# An antibody at the proline loop of an Omegavirus protein

A proline sat at the center of this binding site, in a loop between two helices, where both antibody chains could reach it. It belonged to the target, a helix-turn-helix DNA binding domain protein from Omegavirus.

Target sequence: MSLTDRLAARRQYATLSNNGCATCKWLATRSNQERADIDAWIDAGLSLTPLHEECVAEGLPVGLSAFTGHVRKCHKR

Starting antibody Fv: VH: EVQLVESGGGLVQPGGSLRLSCAASGYTLDDKIMNWVRQAPGKGLEWVGMILTKSGVTRYNQKFKDRFTISVDKSKNTLYLQMNSLRAEDTAVYYCARDTELDDVFVMAYWGQGTLVTVSS VL: DIQMTQSPSSLSASVGDRVTITCRASKTVHDFLAWYQQKPGKAPKLLIYSANNLLSGVPSRFSGSGSGTDFTLTISSLQPEDFATYYCQQYFGRPSTFGQGTKVEIK

Computed backbone of the complex, before any changes:
Amino acid sequence: MSLTDRLAARRQYATLSNNGCATCKWLATRSNQERADIDAWIDAGLSLTPLHEECVAEGLPVGLSAFTGHVRKCHKR
Amino acid sequence: EVQLVESGGGLVQPGGSLRLSCAASGYTLDDKIMNWVRQAPGKGLEWVGMILTKSGVTRYNQKFKDRFTISVDKSKNTLYLQMNSLRAEDTAVYYCARDTELDDVFVMAYWGQGTLVTVSS
Amino acid sequence: DIQMTQSPSSLSASVGDRVTITCRASKTVHDFLAWYQQKPGKAPKLLIYSANNLLSGVPSRFSGSGSGTDFTLTISSLQPEDFATYYCQQYFGRPSTFGQGTKVEIK
Repeated sequence: MSLTDRLAARRQYATLSNNGCATCKWLATRSNQERADIDAWIDAGLSLTPLHEECVAEGLPVGLSAFTGHVRKCHKR
Repeated sequence: EVQLVESGGGLVQPGGSLRLSCAASGYTLDDKIMNWVRQAPGKGLEWVGMILTKSGVTRYNQKFKDRFTISVDKSKNTLYLQMNSLRAEDTAVYYCARDTELDDVFVMAYWGQGTLVTVSS
Repeated sequence: DIQMTQSPSSLSASVGDRVTITCRASKTVHDFLAWYQQKPGKAPKLLIYSANNLLSGVPSRFSGSGSGTDFTLTISSLQPEDFATYYCQQYFGRPSTFGQGTKVEIK
């Protein structure tokens, strides 16, 4: 199977959303304490994988890649 | 290829208990978001709860938190719903469903065929 | 909890008709809204996610629109296989919640 065929098969799950930062929208619904705790984790330079897992448990509907993109684009260091 | 098959439904009296199973095939339940959703006869869909299979962390619709427990046995590739203190209003078809990441969002894209639980005196 | 209200609860239509189903959320769900089709005795089938993204393999006569609190599922030209019950679902807040359903019946 060619690279072309493999990319075509993956396209159905790779279509980009047309919305803005979904993580930002979700964080706006969290308490001030929850946002402060998330900020402190990020500011401490800790791995984002377990932070994302805990946020998903609390209802974050986005995957790790989008979450990491939020941290890069929207979070100040 | 990817399948979810529920089992363990049946007739149970009020106050009784029942354990539902959801066997997965075509992939492993080692790092998934798995859900239980129910549907009373002639009614709509109602989210029961979820488990993060990697960590074992669960979250429930508060309506069910104290009576229903979700667990996973990764060695059997099987999701469970333990239901206790059953009431007539718990009569429903119970589905398991897997979240799939589509365009960076989690959506319940894969569903089993459901198993019927009837709670009747 | 975020309540989802669908309308109408049922409708009768003929093959070829344009069908519109609406869904309203009690609080903003942004675009975290899915549409499902369910036929009797079957599990729900995902049609649309993120309000307007058609799942691969779903016929192009299905489309979704809206954001925030008001959403619409449209079937541009109803086919015999489209007679079913349709549900919206929000997945922005927990518990995730569904509309009460809209049954589309043959006229």

All structures and binding outcomes here were predicted by computer, not measured. Residues are numbered sequentially along each chain, not by an antibody scheme.

At the start, heavy-chain Phe106 lay against target His52, Val56, Pro61, Val62 and Gly63. Its backbone hydrogen-bonded to that of target Pro61, and heavy-chain Asp104 paired likewise with target Gly63. Light-chain Phe32 also touched the proline, while light-chain Arg94 bonded to the backbone of target Val56 and Ala57 near a helix end. Each trial was compared with the parent, the best design up to that point.

## The rim of the site and the proline

In trial 1, heavy-chain p.Leu102Trp ranked worse than the parent. This leucine in CDR-H3, the third heavy-chain binding loop, had made no lasting contact with the target. The variant could not be placed reliably, so contacts did not explain the decline.

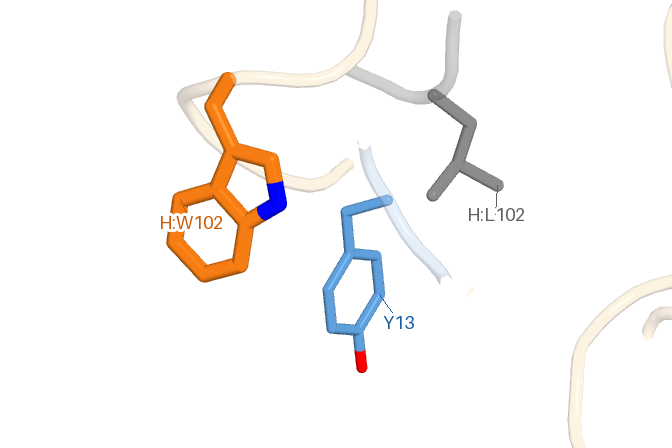
Heavy-chain p.Leu102Trp is overlaid on the parent's pose near target Tyr13, with the old side chain gray, the new one orange and the target blue. Dashes in these pictures mark polar contacts in a single prediction; a bond that most other predictions lack is treated as absent in the text.

Trial 2 combined heavy-chain p.Leu52Phe + p.Asp103Glu and also ranked worse. Leu52 in CDR-H2 had rested on target Ala57, whereas Asp103 had no stable partner. A phenyl ring may have been too bulky against the helix, but the new pose was uncertain and neither substitution was tested alone.

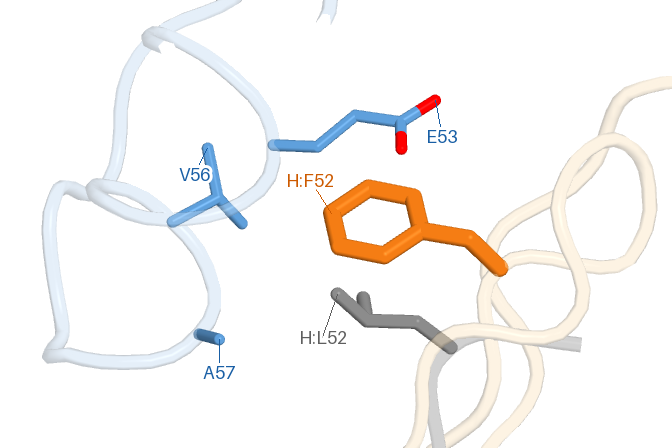
Heavy-chain p.Leu52Phe is shown with target Glu53, Val56 and Ala57.

Light-chain p.Phe32Tyr, in trial 3, ranked worse, leaving the starting design as parent. The CDR-L1 phenylalanine had covered target Ala22 and Pro61. Tyrosine adds a hydroxyl that neither of those side chains can hydrogen-bond to, a plausible cost, though no dependable structure was available to confirm it.

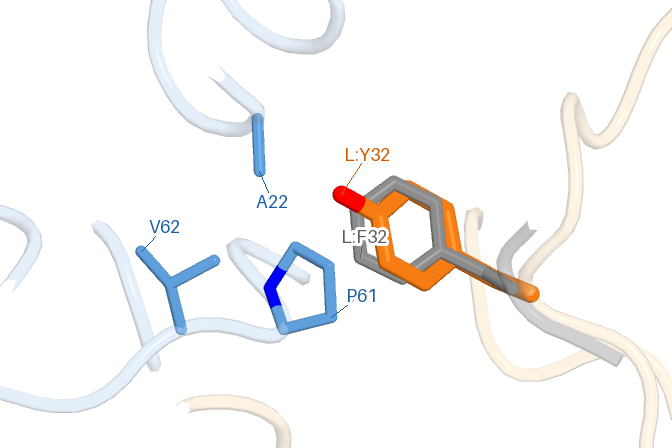
Light-chain p.Phe32Tyr appears beside target Ala22, Pro61 and Val62.

## The heavy-chain loops CDR-H3 and CDR-H2

With heavy-chain p.Asp104Gly, trial 4 ranked far better and supplied a new parent. Aspartate had pressed against target Ala66, and glycine gave up that contact while keeping the backbone hydrogen bond to target Gly63. Elsewhere, heavy-chain Ile33 gained contact with target Val56, and light-chain Arg94 with target Glu58.

Glycine has no side chain and permits unusual backbone angles, so it may have let the loop settle more comfortably. A contact seen in a structure is not necessarily a favorable one.

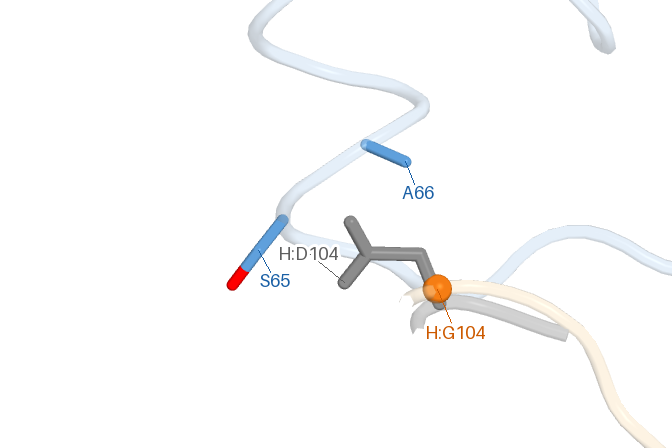
Heavy-chain p.Asp104Gly is shown with target Ser65 and Ala66.

Trial 5, heavy-chain p.Ser55Lys + p.Gly104Leu, ranked far worse. Ser55 had not engaged the target consistently, while Gly104 had held the bond to target Gly63. No trustworthy pose emerged. Restoring bulk at 104 was the likelier cause, although the added lysine could have contributed.

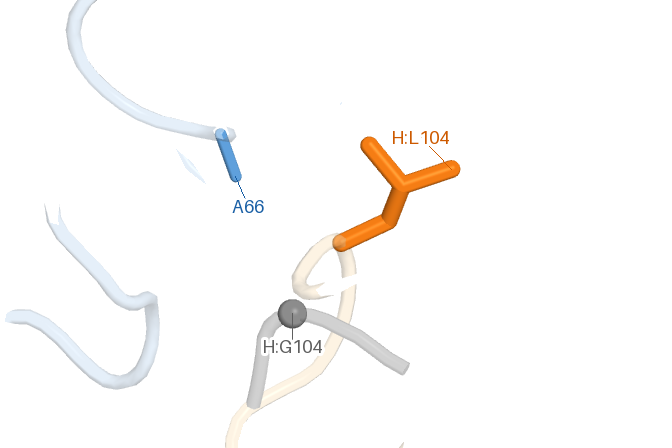
Heavy-chain p.Gly104Leu is drawn next to target Ala66.

Heavy-chain p.Lys54Arg ranked about the same in trial 6 and was not kept. The lysine had formed a salt bridge with target Glu53 in the starting design, but in this parent it only grazed target Thr49 and Glu53. Arginine did likewise, which fit a peripheral position indifferent to the choice between these positive side chains.

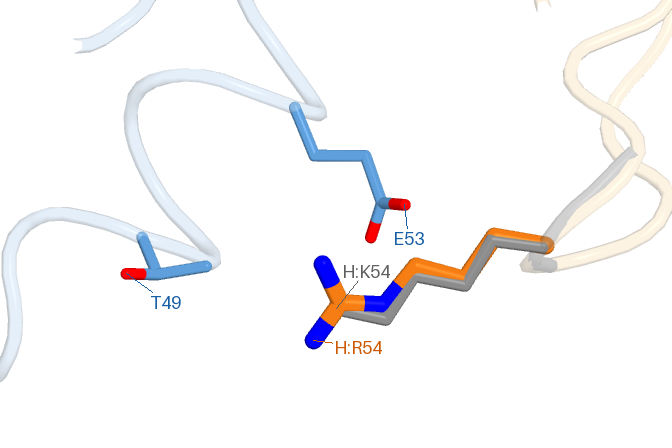
Heavy-chain p.Lys54Arg appears with target Thr49 and Glu53.

## The nonpolar center and the light-chain flank

Trial 7 joined heavy-chain p.Phe106Thr + light-chain p.Tyr91Val, and the pair ranked far worse. Threonine retained the backbone bond to target Pro61 and contact with Pro61 and Val62, but lost the ring's reach to His52, Val56 and Gly63. Light-chain Tyr91 had leaned on target Pro61, whereas valine merely brushed it and Gly59.

Light-chain Arg94 also lost packing, and gains elsewhere, including a salt bridge from light-chain Asp31 to target Lys25, did not compensate. The smaller side chains probably left the center underfilled, though their shares could not be separated.

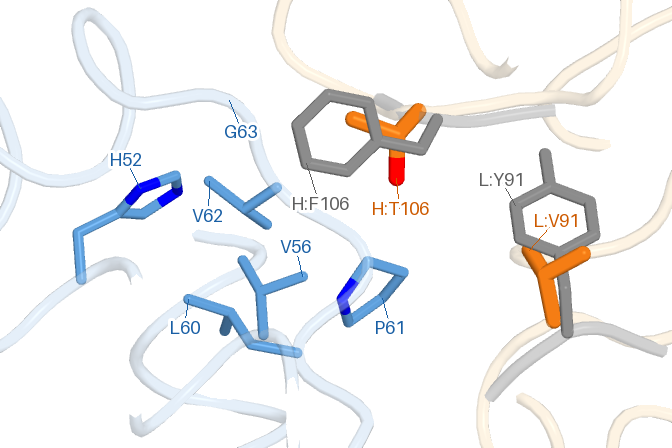
Heavy-chain p.Phe106Thr + light-chain p.Tyr91Val are shown with target His52, Val56 and Leu60 through Gly63.

In trial 8, heavy-chain p.Val57Ile + p.Phe106Leu ranked better, and both substitutions were carried forward. Leucine lost target His52 but preserved the backbone bond and the packing on target Val56, Pro61, Val62 and Gly63, so an aromatic ring appeared unnecessary there. Heavy-chain Ile57, like the valine before it, only skimmed the helix.

Heavy-chain Leu52 gained contact with target Glu53, and light-chain Phe32 with target Lys25. Less favorably, heavy-chain Ile33 left target Val56, and heavy-chain Asp31 approached the similarly charged target Glu53. Either substitution could have produced the net gain.

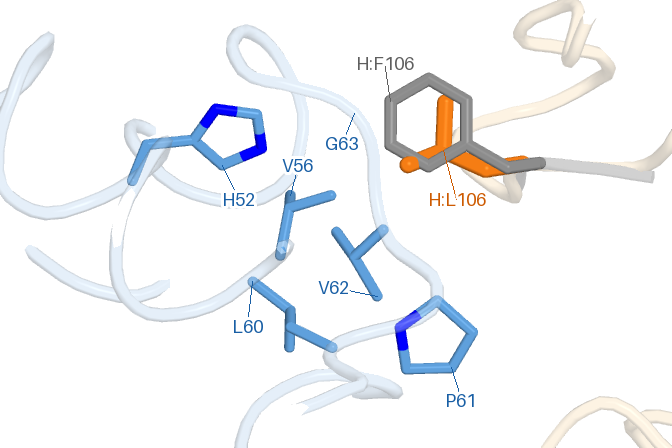
Heavy-chain p.Phe106Leu is drawn among target His52, Val56 and Leu60 through Gly63.

Heavy-chain p.Glu101Asp + light-chain p.Asp31Glu ranked better in trial 9 and became the parent. Both substitutions kept the charge and altered the reach. Heavy-chain Glu101 had rested on target Gly63, while the shorter aspartate made only glancing contact with Gly63 and Leu64. The longer light-chain Glu31 turned a marginal approach to target Lys25 into a salt bridge, and heavy-chain Ile33 regained target Val56. The bridge was an attractive explanation, but the trial did not isolate it.

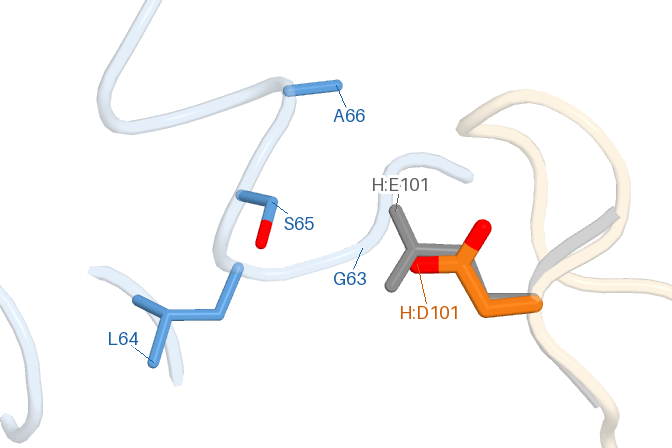
Heavy-chain p.Glu101Asp is shown near target Gly63, Leu64, Ser65 and Ala66.

Trial 10 introduced heavy-chain p.Leu106Asp + light-chain p.His30Gln and ranked far worse. The leucine had filled the patch around target Val56 and Pro61, and the histidine had lain against target Lys25. The variant's placement was unresolved. Burying a carboxylate among nonpolar groups strips away its water without providing a partner, which made Asp106 the stronger suspect.

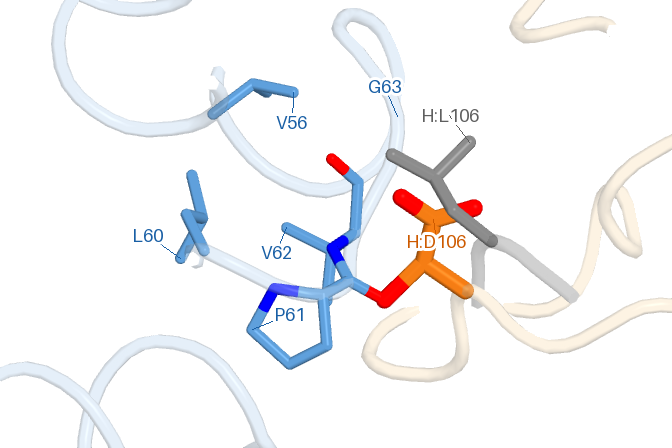
Heavy-chain p.Leu106Asp appears with target Val56 and Leu60 through Gly63.

## The exposed backbone of the loop and helix end

In trial 11, heavy-chain p.Gly104Asp + light-chain p.Glu31Asp restored two starting residues and ranked far worse. Heavy-chain Asp104 kept the bond to target Gly63 and again met Ala66, while light-chain Arg94 lost its packing on target Glu58. Light-chain Asp31 did not sustain the salt bridge to target Lys25. Read with trial 4, this suggested that aspartate at 104 was costly even with the backbone bond intact, and the lost bridge may have added to the cost.

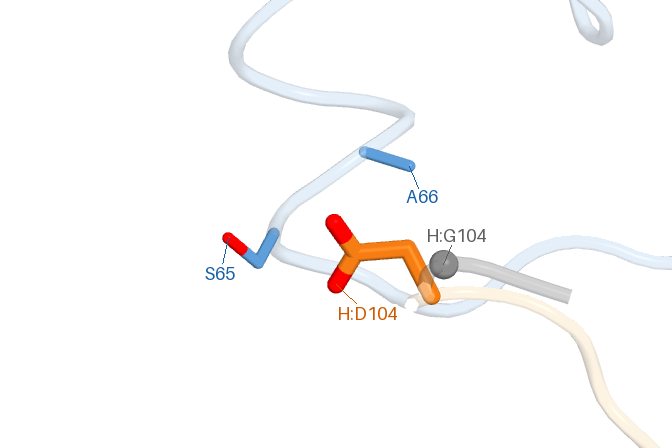
Heavy-chain p.Gly104Asp is drawn beside target Ser65 and Ala66.

Heavy-chain p.Gly104Met + light-chain p.Arg94Gln, trial 12, ranked far worse too. The pose shifted, with methionine lying against target Ala9, Arg10, Tyr13, Ser65 and Ala66, and the backbone bond to target Gly63 passing to heavy-chain Asp103. Glutamine still bonded to the backbone of target Ala57, but not Val56. Methionine's broader contact evidently did not offset the disturbance, to which either substitution could have contributed.

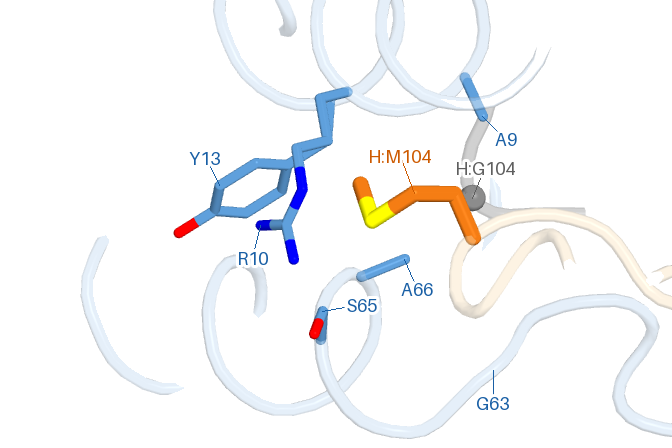
Heavy-chain p.Gly104Met is shown with target Ala9, Arg10, Tyr13, Gly63, Ser65 and Ala66, with the parent overlaid on the new pose.

Trial 13 paired heavy-chain p.Gly104Asn + p.Val105Ala, and the result ranked far worse. Asparagine lost the bond to target Gly63 and only brushed Pro61, Val62 and Ala66. Position 105 had little contact before or after. Heavy-chain Asp103 again took over the bond and also met target Ser65, suggesting that even a modest side chain at 104 could displace the backbone pairing, although the alanine might have played a part.

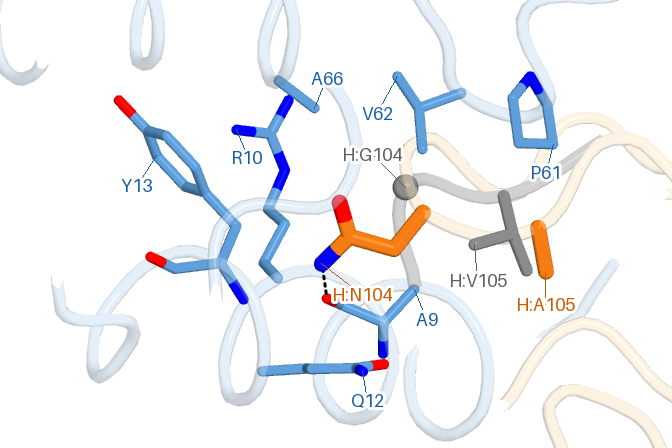
Heavy-chain p.Gly104Asn + p.Val105Ala appear near target residues including Tyr13, Pro61, Val62 and Ala66, with the parent overlaid on the new pose.

On its own, light-chain p.Arg94Ile ranked far worse in trial 14. Arginine had bonded to the backbone of target Val56 and Ala57 and lain along Glu58 and Gly59, of which isoleucine retained only Gly59. The antibody shifted, and heavy-chain Gly104 lost its bond to target Gly63. The C-terminal end of a helix exposes carbonyl oxygens that suit a long, positive hydrogen-bond donor, so this CDR-L3 arginine probably helped orient the whole antibody.

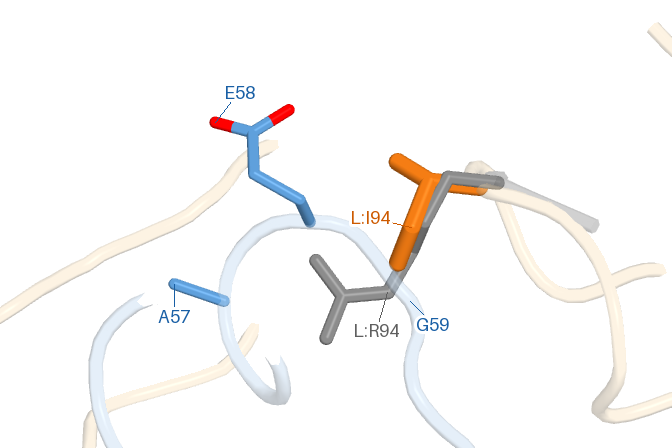
Light-chain p.Arg94Ile is shown with target Ala57, Glu58 and Gly59, with the parent superimposed on the new pose.

Trial 15 made the single substitution heavy-chain p.Gly104Arg, which ranked far worse. Arginine reached target Tyr13 and Ala66 but surrendered the Gly63 bond to heavy-chain Asp103, which also hydrogen-bonded to target Ser65. Here the decline could be assigned to position 104 alone. Together with the earlier variants, it implied that the favored loop arrangement needed glycine's small size or flexibility.

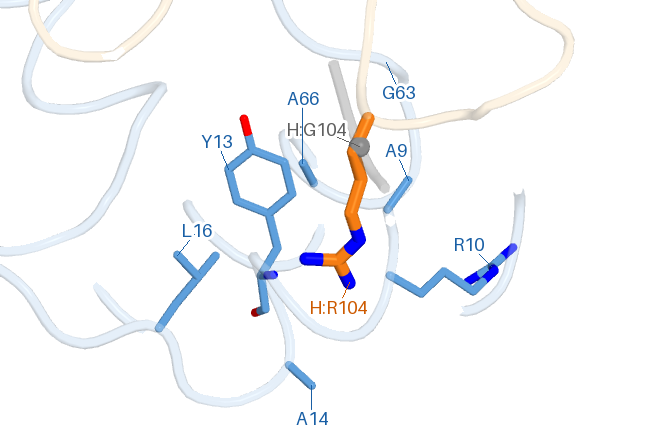
Heavy-chain p.Gly104Arg is drawn near target residues including Arg10, Tyr13, Gly63 and Ala66, with the parent superimposed on the new pose.

## The helix face around target Val56

Heavy-chain p.Ile33Leu ranked about level with the parent in trial 16, and isoleucine stayed. Both isomers rested on target Val56, so this CDR-H1 contact seemed tolerant of a change in branching.

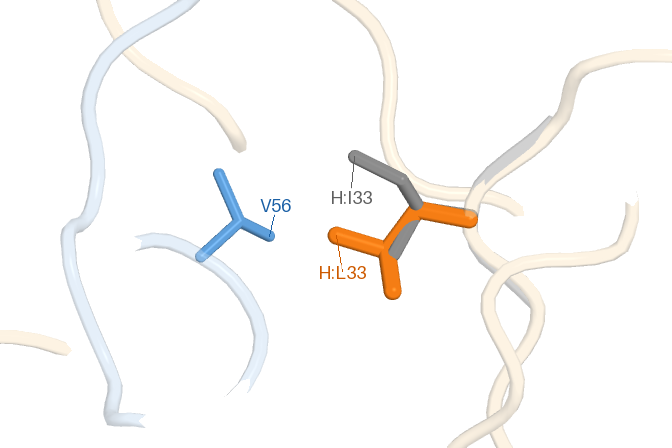
Heavy-chain p.Ile33Leu is shown against target Val56.

In trial 17, heavy-chain p.Leu52Ile + light-chain p.Arg94Tyr ranked worse. Isoleucine kept contact with target Glu53 but exchanged Ala57 for Val56. Tyrosine bonded to the backbone of target Val56 and lay along Ala57 through Gly59. Heavy-chain Arg59 picked up the bond to target Ala57, while heavy-chain Ile33 lost target Val56. Tyrosine's hydroxyl may have replaced part of arginine's role, consistent with a milder decline than in trial 14, but the accompanying substitution blurred that comparison.

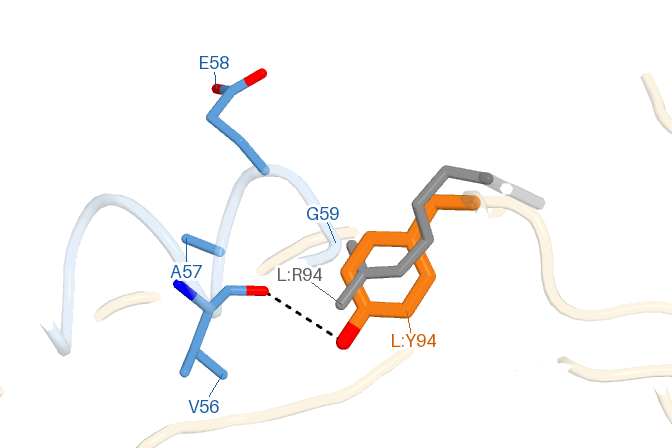
Light-chain p.Arg94Tyr appears with target Val56, Ala57, Glu58 and Gly59.

## The whole interface

The best design came from trial 9 and ranked far better than the start, with a confidently predicted interface. It carried heavy-chain p.Val57Ile + p.Glu101Asp + p.Asp104Gly + p.Phe106Leu and light-chain p.Asp31Glu.

Final sequences: VH: EVQLVESGGGLVQPGGSLRLSCAASGYTLDDKIMNWVRQAPGKGLEWVGMILTKSGITRYNQKFKDRFTISVDKSKNTLYLQMNSLRAEDTAVYYCARDTDLDGVLVMAYWGQGTLVTVSS VL: DIQMTQSPSSLSASVGDRVTITCRASKTVHEFLAWYQQKPGKAPKLLIYSANNLLSGVPSRFSGSGSGTDFTLTISSLQPEDFATYYCQQYFGRPSTFGQGTKVEIK

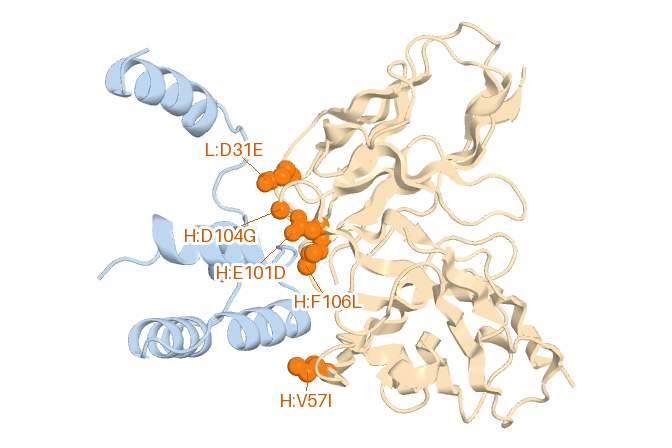
The whole final complex shows the target in pale blue and the antibody in pale orange, with side chains that differ from the start as orange spheres.

The predictions favored a CDR-H3 whose backbone paired with target Pro61 and Gly63, with glycine at heavy-chain 104 and a substantial nonpolar side chain, leucine or phenylalanine, at heavy-chain 106. They also favored light-chain Arg94 donating hydrogen bonds to the helix end. Glutamate at light-chain 31, long enough to reach target Lys25, had support only from paired substitutions.

Around that center, the favored design kept light-chain Phe32 and Tyr91 against the proline, and aliphatic heavy-chain residues 33 and 52 against the helix. Light-chain Phe92 covered target Lys25, Trp26 and Thr29, and heavy-chain Arg59 formed a salt bridge with target Glu58, though neither was varied.

The predictions disfavored every side chain tried in place of heavy-chain Gly104, the loss of hydrogen bonding at light-chain 94, and an added hydroxyl at light-chain 32. With less certainty, they also argued against extra bulk at the rim and against small polar or charged residues at heavy-chain 106.